# A minibinder against TsaB

An arginine projects from a target helix, beside a patch of alanines and leucines, and meets a glutamate of an 83-residue helical minibinder. The target is TsaB, the dimerization subunit of the tRNA threonylcarbamoyltransferase complex, from an Alphaproteobacteria bacterium. All structures here, and all verdicts on whether binding improves, weakens or holds, come from computation rather than measurement.

Target: MKDPHLRILALDTTLSACSVALLADSEIVGFETACIARGHAEALLPMVMQVCAQAEKTLADIDRIAVTVGPGTFVGIRVGVAAARAFGLALDIPVTGVTTLEALAATAKPDTGPIAAVIDARNNQYYAQLFDGENRPADKPQLLQTEALITLVSDAAASLTGPGADALAAAIAAQSSCRSPIIPVLTPDARIIAQLATGREAQAPNTIRPLYLRPPDAKLPHARTPRSIA

Starting binder: MAEEEIRELYEEAKKSRDLKAFYKLFRAMIDQIHDPELKIIFEVQGSILLEALEEAAEEGDEEGYEEALKAIEETVEFFLEIV

This is the structural model for those sequences.
């Protein structure tokens, strides 16, 4: 990346927070975060307005949108990706996607050694990704059964981060005398997302895709709802 | 008056569950906004919420549909406070 004047608006809505940051002149010039159980769509745009006001910038000043694309909650992923597409199209600027897991790991900034970013995926499973001691991906984002993830983390001697870290650490401790240190990062930080995006290629807004590691459960809603063509 | 028109469009869209009616609602609000920055914000909000609404409908996700609808209602109320 050779443009130190690149102005990046970064967004995360994938987990239990909404986070927005503006990077300009290689510095974070605006930042907002809020813990949100629901209502990410309503919170996002006021937070963008606040971040731009902090920076004394307008939307027209932005050169790129950065967004976490998942994994995370189904609704949260959709809000973030839709926002990145919509901003990109409205402002005629490109977008960059980062995964929630890499954003969590980069936010945690481990002092030494490998780290696993982990998110509870229900059904005795986790969304997980392992990063080496230089914070580089050691594998792809995966949906793993708890026992497989325990093995992966133990074999790597990895520390843990993400909203699933407490539960996984407890499961490891129940099986062995090994302990996996926790770096307590629960949600991605949009300041880190912006920084990650400076090192990445951008893409056309309508080409960015959600990362769904678990397909929707097709057995429940469609089988019970009458269909009407009206 | 603008408030009456917008509320009627919202109630029609809500009752019909027709995506085109929601597009009409957002277009009507956006066309009344003169501040270029605010116009972009409402265009983006409309795109986000209509995509969420469409995806929820296609997947039969009634909880997601109701969440998107409530967010549209709150967007309408915000519009009416600033116009």
């Amino acid at each position: 990346m050779k443009d130190p004047h690149l102005r990046i608006l970064a967004l995360d809505t994938t987990l239990s927070a909404c986070s927005v940051a503006l990077l300009a002149d290689s510095e974070i010039v605006g930042f907002e975060t809020a813990c949100i159980a629901r209502g990410h769509a309503e919170a996002l745009l006021p937070m963008v307005m606040q971040v731009c006001a902090q920076a004394e910038k307008t939307l027209a000043d932005i050169d790129r949108i950065a967004v976490t694309v998942g994994p995370g909650t189904f609704v949260g992923i959709r809000v973030g990706v839709a926002a990145a597409r919509a901003f990109g199209l409205a402002l005629d600027i490109p977008v960059t996607g980062v995964t929630t897991l890499e954003a969590l790991a980069a936010t945690a900034k481990p002092d030494t050694g490998p780290i696993a970013a982990v998110i509870d995926a229900r059904n005795n499973q986790y969304y997980a990704q392992l990063f080496d001691g230089e914070n580089r991906p050691a594998d792809k984002p995966q949906l793993l059964q708890t026992e497989a993830l325990i093995t992966l983390v133990s074999d790597a001697a990895a520390s843990l981060t993400g909203p699933g870290a407490d539960a996984l650490a407890a499961a490891i401790a129940a099986q062995s005398s090994c302990r996996s240190p926790i770096i307590p990062v629960l949600t991605p930080d949009a300041r880190i997302i912006a920084q990650l995006a400076t090192g990445r290629e951008a893409q056309a807004p309508n080409t960015i895709r959600p990362l769904y590691l678990r397909p929707p459960d097709a057995k429940l809603p469609h089988a019970r709802t009458p269909r009407s063509i009206a | 008056m603008a408030e009456e028109e917008i509320r009627e469009l919202y109630e029609e869209a809500k009752k019909s569950r027709d995506l085109k009616a929601f597009y009409k609602l957002f277009r009507a609000m956006i066309d009344q906004i003169h501040d270029p920055e605010l116009k972009i914000i409402f265009e983006v909000q409309g795109s986000i919420l209509l995509e969420a609404l469409e995806e929820a409908a296609e997947e039969g996700d009634e909880e997601g549909y109701e969440e998107a609808l409530k967010a549209i209602e709150e967007t309408v109320e915000f519009f009416l406070e600033i116009v």

Each step makes substitutions in the working design, the best binder so far, and is compared with it.

## The hydrophobic patch and its rim

Problem 1. In the binder's helix 3, Ile40 rests on the target's Leu59 and Leu91, and Gln45 on its Leu45. What do Ile40Val and Gln45Ile do?

Solution. The pair is predicted to be harmful and is dropped. No reliable pose emerges, so the contacts cannot explain the loss.

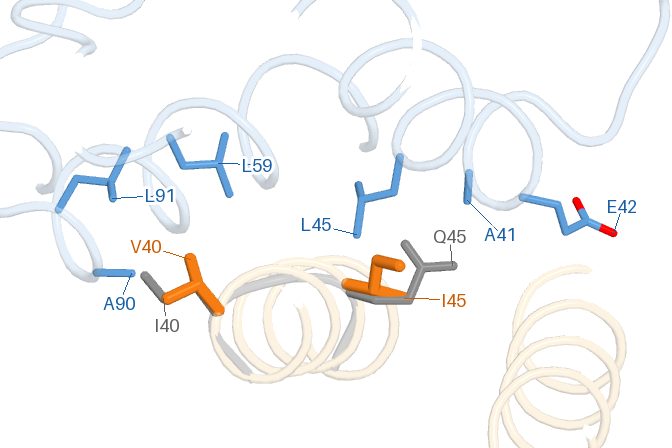
Ile40Val and Gln45Ile on the earlier pose near the target's Leu45, Leu59 and Leu91, with old side chains gray, new ones orange and target residues blue. Throughout, dashed lines are the polar contacts of just the one model drawn; the text counts only contacts that most of the models share.

Problem 2. Binder Glu37 touches the target's Thr58 and Leu59, hydrogen-bonding to the latter's backbone, while binder Glu55 pairs with target Arg78. How do Glu37Val and Glu55Lys fare?

Solution. They bring a predicted loss and are discarded. The pose is uncertain, but valine's side chain cannot hydrogen-bond and lysine would repel arginine, so either could contribute.

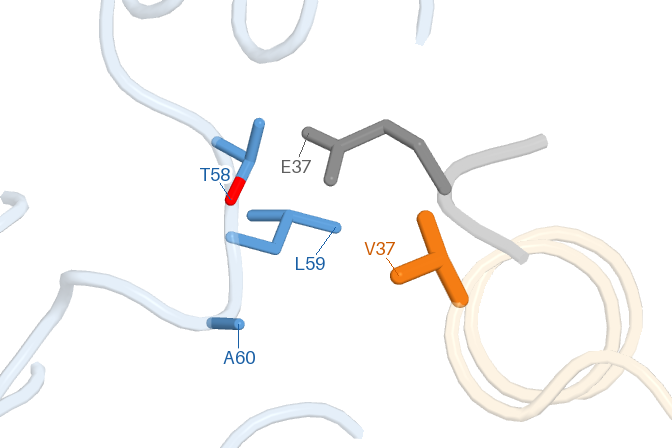
Glu37Val beside the target's Thr58, Leu59 and Ala60.

Problem 3. Glu74, in the binder's helix 4, lies close to the target's Glu42. What follows from Glu74Lys?

Solution. This substitution is predicted to be helpful and enters the working design. Lys74 forms a salt bridge with Glu42, the pose shifts, and binder Glu63 pairs with target Arg38. Relief of repulsion between two acids probably explains the gain.

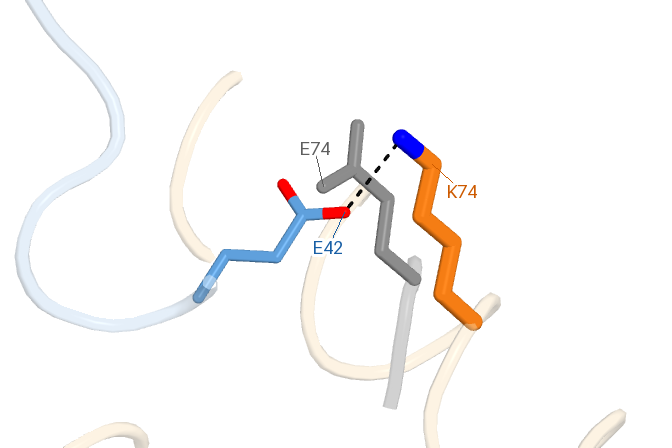
Glu74Lys beside the target's Glu42.

Problem 4. Binder Lys20, in helix 2, has no stable target contact, and binder Glu58 grazes target Lys219. What about Lys20Glu with Glu58Ile?

Solution. A predicted gain carries both forward. Glu20 pairs with the target's Arg227, Ile58 meets its Leu220, and helix 2 picks up its Ile229. Engaging this C-terminal loop may help, though the substitutions share the credit.

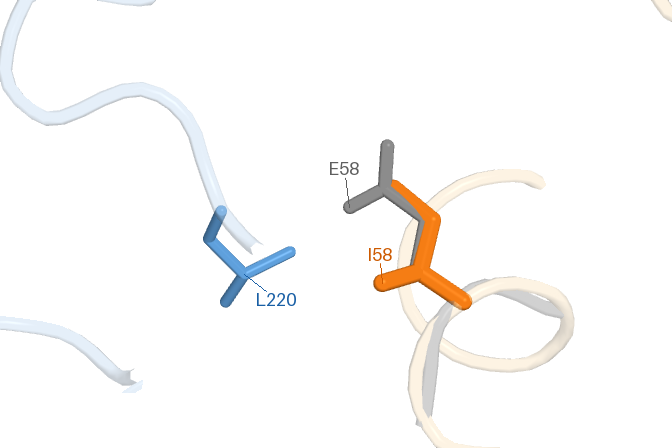
Glu58Ile near the target's Leu220, with the old binder laid onto the new pose.

Problem 5. Binder Glu37 bonds to the target's Leu59 backbone, Val44 sits on target Ala86 and Phe87, and Asp61, in a loop, pairs with target Arg38. How do Glu37Asp, Val44Ile and Asp61Asn compare?

Solution. The predicted loss is large, and all are rejected. With no dependable pose, a shortened acid, a crowded patch and a missing charge are all possible causes.

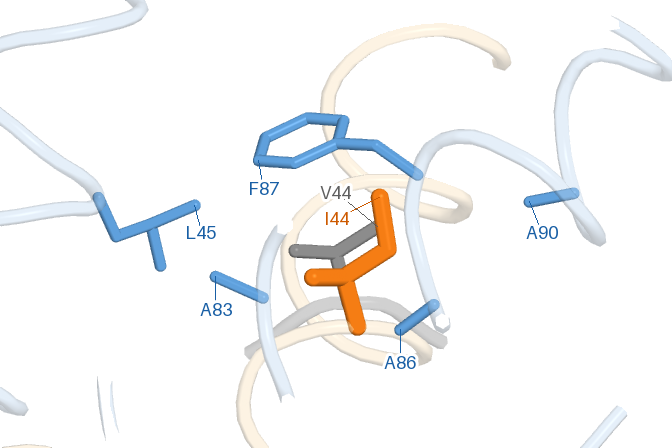
Val44Ile among the target's Leu45, Ala83, Ala86 and Phe87.

## Along helix 3

Problem 6. Binder Ser47 hydrogen-bonds to the backbone of target Ile229, and binder Ile48 contacts target Ala41 and Ala83. What do Ser47Met and Ile48Thr do?

Solution. They are predicted to be harmful here and are not kept. Met47 reaches the target's Ala86, Leu89 and Ile229, and Thr48 its Ala82 and Ala83. Binder Glu51 trades salt bridges with target Arg78 and Arg224 for one with Arg85, which may offset the new packing.

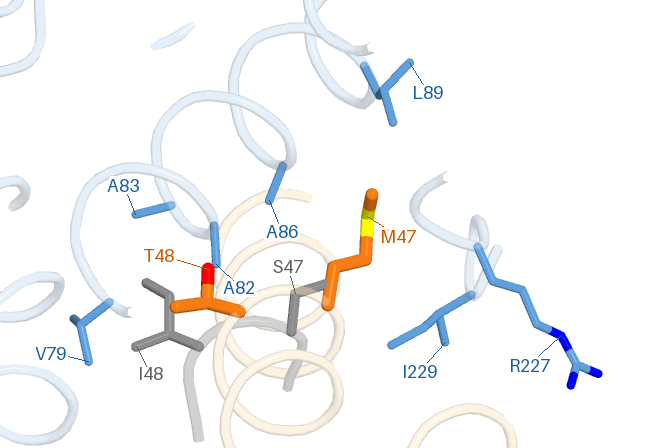
Ser47Met and Ile48Thr near the target's Ala82, Ala83, Ala86, Leu89 and Ile229.

Problem 7. Binder Ser47 retains that backbone bond, and binder Glu54 pairs with target Arg224. What if Ser47Met comes with Glu54Ser?

Solution. The result is a predicted loss, so the working design stands. Met47 contacts the target's Ala86, Arg227 and Ile229, but Ser54 finds no lasting partner and binder Glu51 also releases Arg224. Leaving that arginine without these acids is a plausible cost.

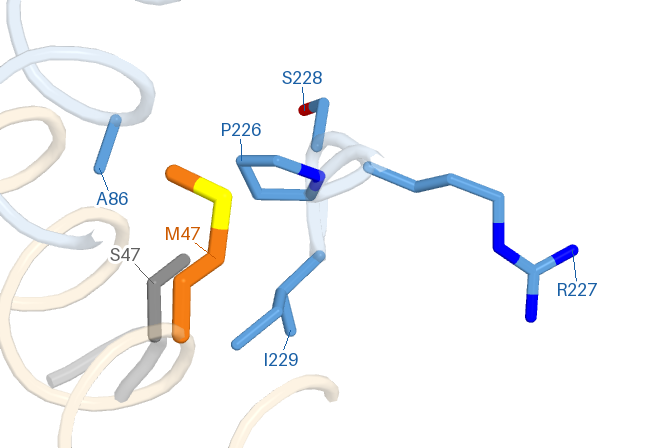
Ser47Met near the target's Ala86, Arg227 and Ile229.

Problem 8. Binder Glu37 and Ser47 bond to target backbone, while Glu51 pairs with target Arg78 and Arg224 and lies against Arg78, Ala82 and Pro226. How do Glu37Tyr, Ser47Met and Glu51Asp fare?

Solution. The trio is predicted to be very harmful and is dropped. Met47 spreads along the target's loop, but both backbone bonds vanish. Asp51 keeps its salt bridges while losing its packing, suggesting that length may matter alongside charge, although no substitution is isolated.

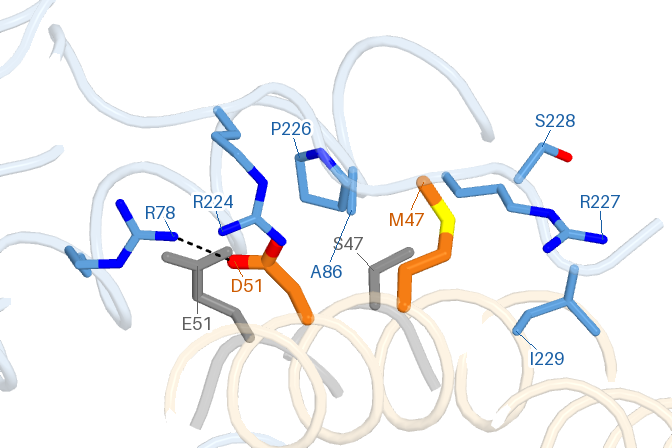
Ser47Met and Glu51Asp near the target's Arg78, Ala86, Arg224 and Pro226.

Problem 9. Binder Ile41 touches the target's Met49, and binder Ala52 just brushes its Ala41. What follows from Ile41Leu and Ala52Leu?

Solution. Together they give a predicted gain and join the working design. Leu41 contacts the target's Leu45, Met49, Leu59 and Phe87, while Leu52 covers its Arg78 and Val79. Fuller nonpolar packing at either spot could be responsible.

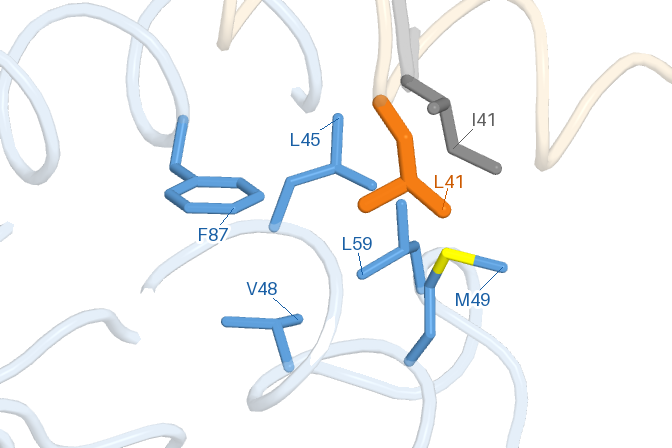
Ile41Leu among the target's Leu45, Met49, Leu59 and Phe87.

## The flanking helices and the central face

Problem 10. Tyr23, in the binder's helix 2, leans on the target's Arg227 and Ile229. What does Tyr23Glu do?

Solution. It is predicted to be harmless, but offers no advance and is not adopted. Glu23 makes no consistent contact, and binder Glu20 loses Arg227. These peripheral contacts appear dispensable.

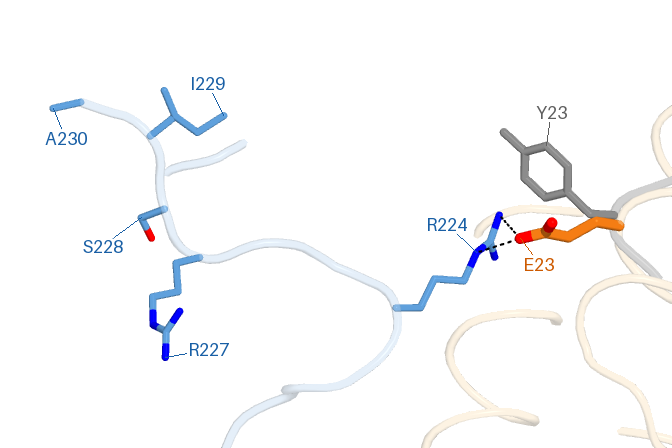
Tyr23Glu near the target's Arg227 and Ile229.

Problem 11. Gly64, in the binder's helix 4, has no regular contact with the target. What about Gly64Phe?

Solution. The substitution is predicted to be helpful and is kept. Phe64 lies against the target's Val75 and Arg78, probably covering unused surface, and replacing glycine may also steady the helix. The gain comes although binder Glu67 and Lys74 lose their salt bridges.

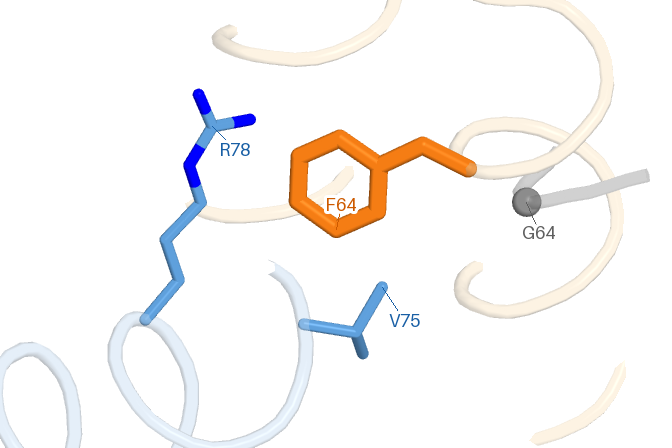
Gly64Phe against the target's Val75 and Arg78.

Problem 12. Binder Ser47 now only skims the target's Ala86 and C-terminal loop, Ile48 sits on target Ala82 and Ala83, and Ile58 grazes target Pro221. How do Ser47Met, Ile48Thr and Ile58Glu fare?

Solution. A predicted gain brings all three into the working design. Met47 nestles between the target's Ala86, Leu89, Pro226, Ser228 and Ile229, Thr48 keeps both alanines, and the restored Glu58 pairs with target Arg224. The first two substitutions were a predicted loss in step 6, so Glu58 or the intervening changes may make the difference.

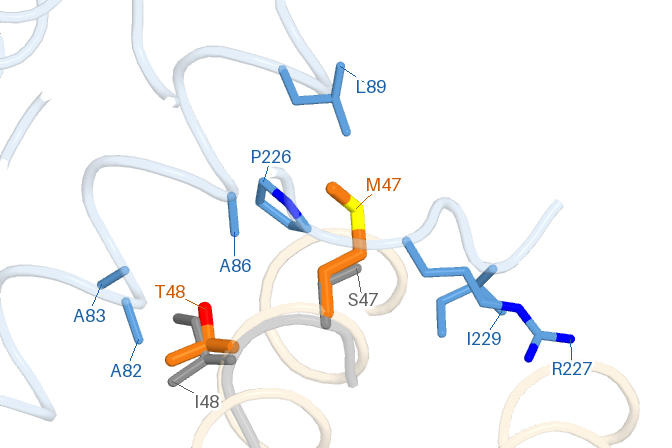
Ser47Met and Ile48Thr near the target's Ala82, Ala86, Leu89, Pro226 and Ile229.

Problem 13. Binder Ala71, in helix 4, touches the target's Glu42. What does Ala71Ser change?

Solution. Predicted binding holds level, and alanine stays. Ser71 adds a hydrogen bond to Glu42, which perhaps merely replaces one with water.

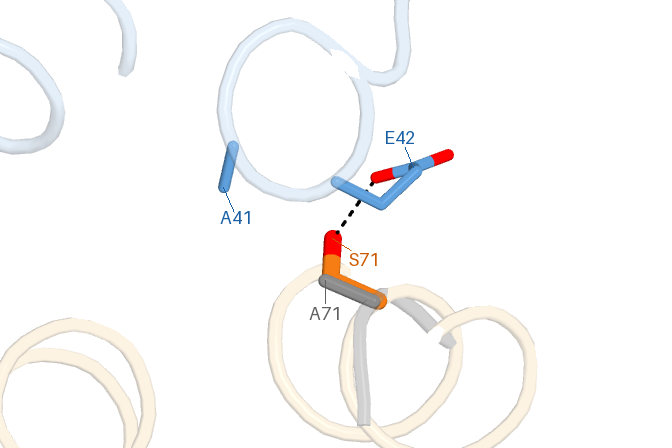
Ala71Ser beside the target's Ala41 and Glu42.

## The perimeter of the site

Problem 14. Binder Ile40 rests on the target's Leu59. How does Ile40Gln compare?

Solution. It is predicted to be harmless and is not carried forward. Gln40 contacts the target's Leu59 and Leu91 and bonds to its Ala90 backbone. A long polar side chain apparently packs with its stem as adequately as isoleucine does.

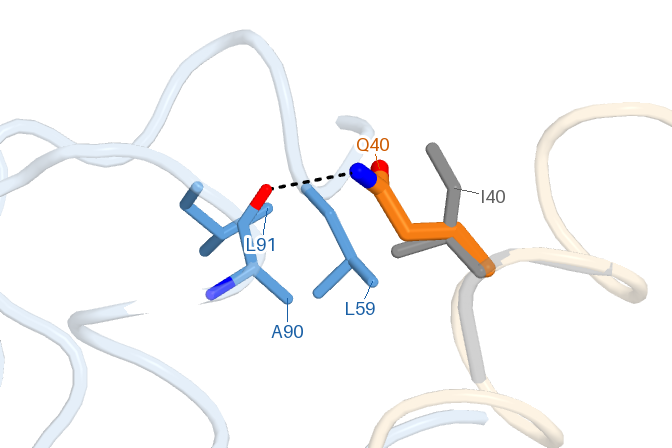
Ile40Gln near the target's Leu59, Ala90 and Leu91.

Problem 15. Binder Glu20 pairs with target Arg227, Tyr23 touches target Arg227 and Ile229, and Glu67 pairs with target Arg38 while contacting Val75. What do Glu20Arg, Tyr23Phe and Glu67Lys do?

Solution. This combination is predicted to be harmful and is discarded. Arg20 has no firm partner, Phe23 keeps only Ile229, and Lys67 scarcely reaches Val75. Both salt bridges were lost in earlier steps without predicted harm, so adding positive charge near arginines may be the greater cost.

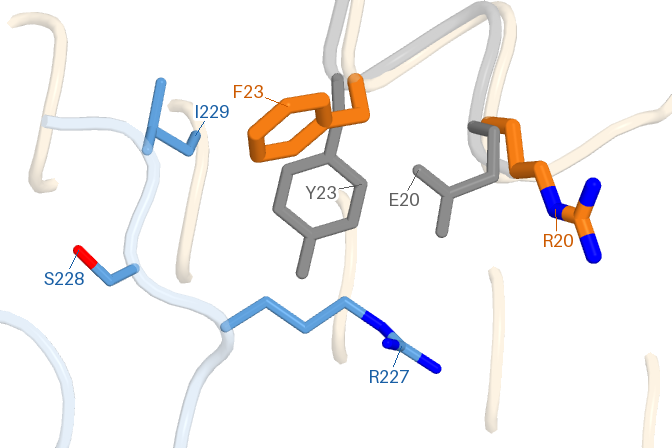
Tyr23Phe and Glu20Arg near the target's Arg227 and Ile229.

Problem 16. Binder Glu37 contacts the target's Thr58 and bonds to its Leu59 backbone, and binder Ile40 also touches Leu59. What follows from Glu37Tyr with Ile40Lys?

Solution. There is neither a predicted gain nor a loss, and the working design stands. Tyr37 loses the bond but adds target Cys52, while Lys40 contacts target Leu59, Ala90 and Leu91 and bonds to the Ala90 backbone. The new contacts may compensate.

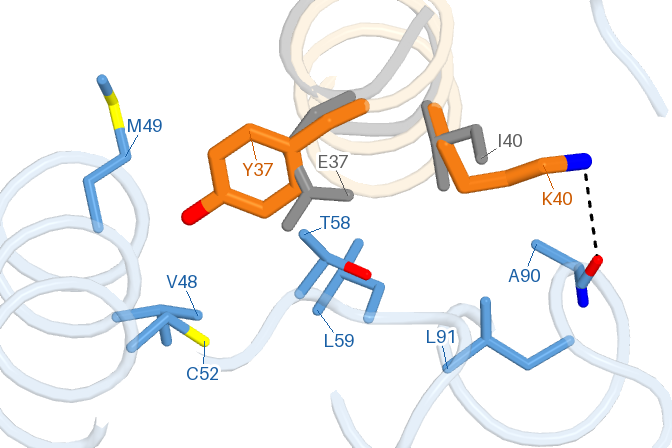
Glu37Tyr and Ile40Lys near the target's Cys52, Thr58, Leu59, Ala90 and Leu91.

Problem 17. Binder Tyr23 still leans on the target's Arg227 and Ile229. What does Tyr23Glu do in the current working design?

Solution. Again it is predicted to be harmless and is left out. Glu23 pairs with Arg227 as binder Glu20 lets go, so one salt bridge seemingly replaces another.

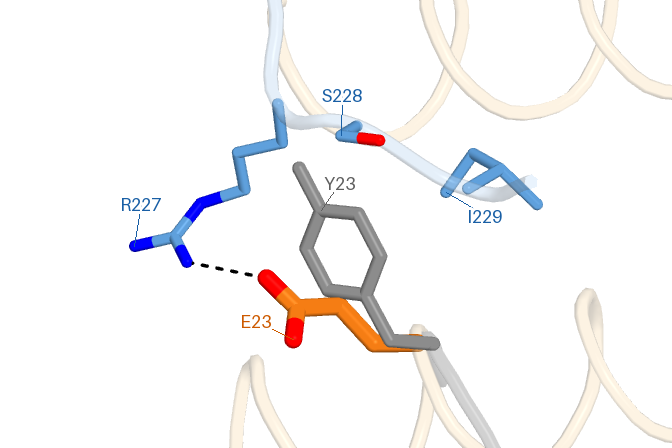
Tyr23Glu beside the target's Arg227, Ser228 and Ile229.

Problem 18. Binder Val44 sits on the target's Ala86 and Phe87, and binder Glu67 contacts its Arg38 and Val75. How do Val44Glu and Glu67Asn fare?

Solution. A large predicted loss rules them out. The pose shifts, leaving Glu44 only glancing contacts with target Ala41, Val79 and Ala82, and Asn67 with target Ala90. A charge on the nonpolar patch is the likely cause, though Asn67 may contribute.

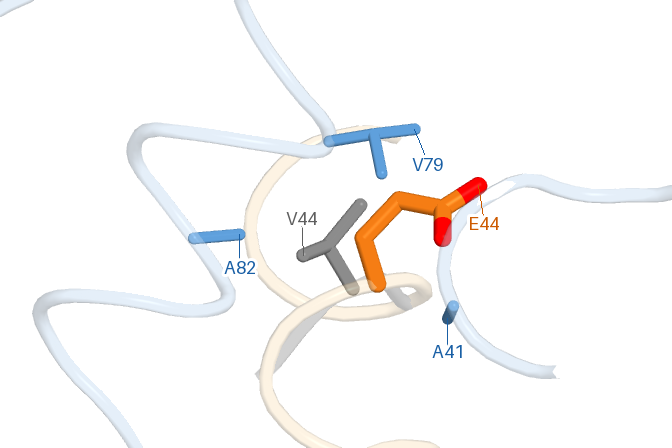
Val44Glu near the target's Ala41, Val79 and Ala82, with the old binder laid onto the new pose.

## The whole interface

The best design is that of step 12, carrying Lys20Glu, Ile41Leu, Ser47Met, Ile48Thr, Ala52Leu, Gly64Phe and Glu74Lys. It shows a large predicted gain over the start, with a confidently modelled interface.

Final binder: MAEEEIRELYEEAKKSRDLEAFYKLFRAMIDQIHDPELKILFEVQGMTLLELLEEAAEEGDEEFYEEALKAIEKTVEFFLEIV

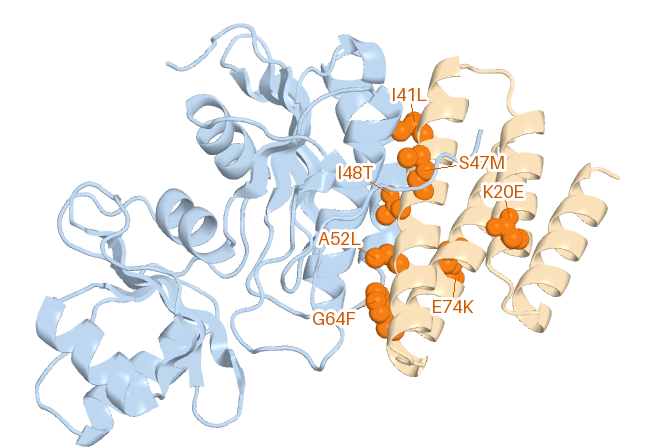
The final complex, with the target pale blue, the binder pale orange and side chains that differ from the start as orange spheres.

The predictions favor a nonpolar core along the binder's helix 3: leucine at 41 against the target's Met49 and Leu59, valine at 44 on its Ala86 and Phe87, and leucine at 52 over its Arg78 and Val79. Phenylalanine at binder position 64 extends this cover to target Val75. Methionine at 47 and threonine at 48 are favored only in the setting of step 12.

Around that core, the predictions favor binder glutamates at 51, 54, 55 and 58 facing the target's Arg78, Arg85 and Arg224, and lysine at 74 opposite its Glu42. Binder positions 23, 40 and 71 tolerate the polar side chains tried there. They disfavor an acid at 74 and, on evidence from combined substitutions, charge or extra bulk at 44, shortened or removed acids at 51 and 54, and positive side chains facing the target's arginines.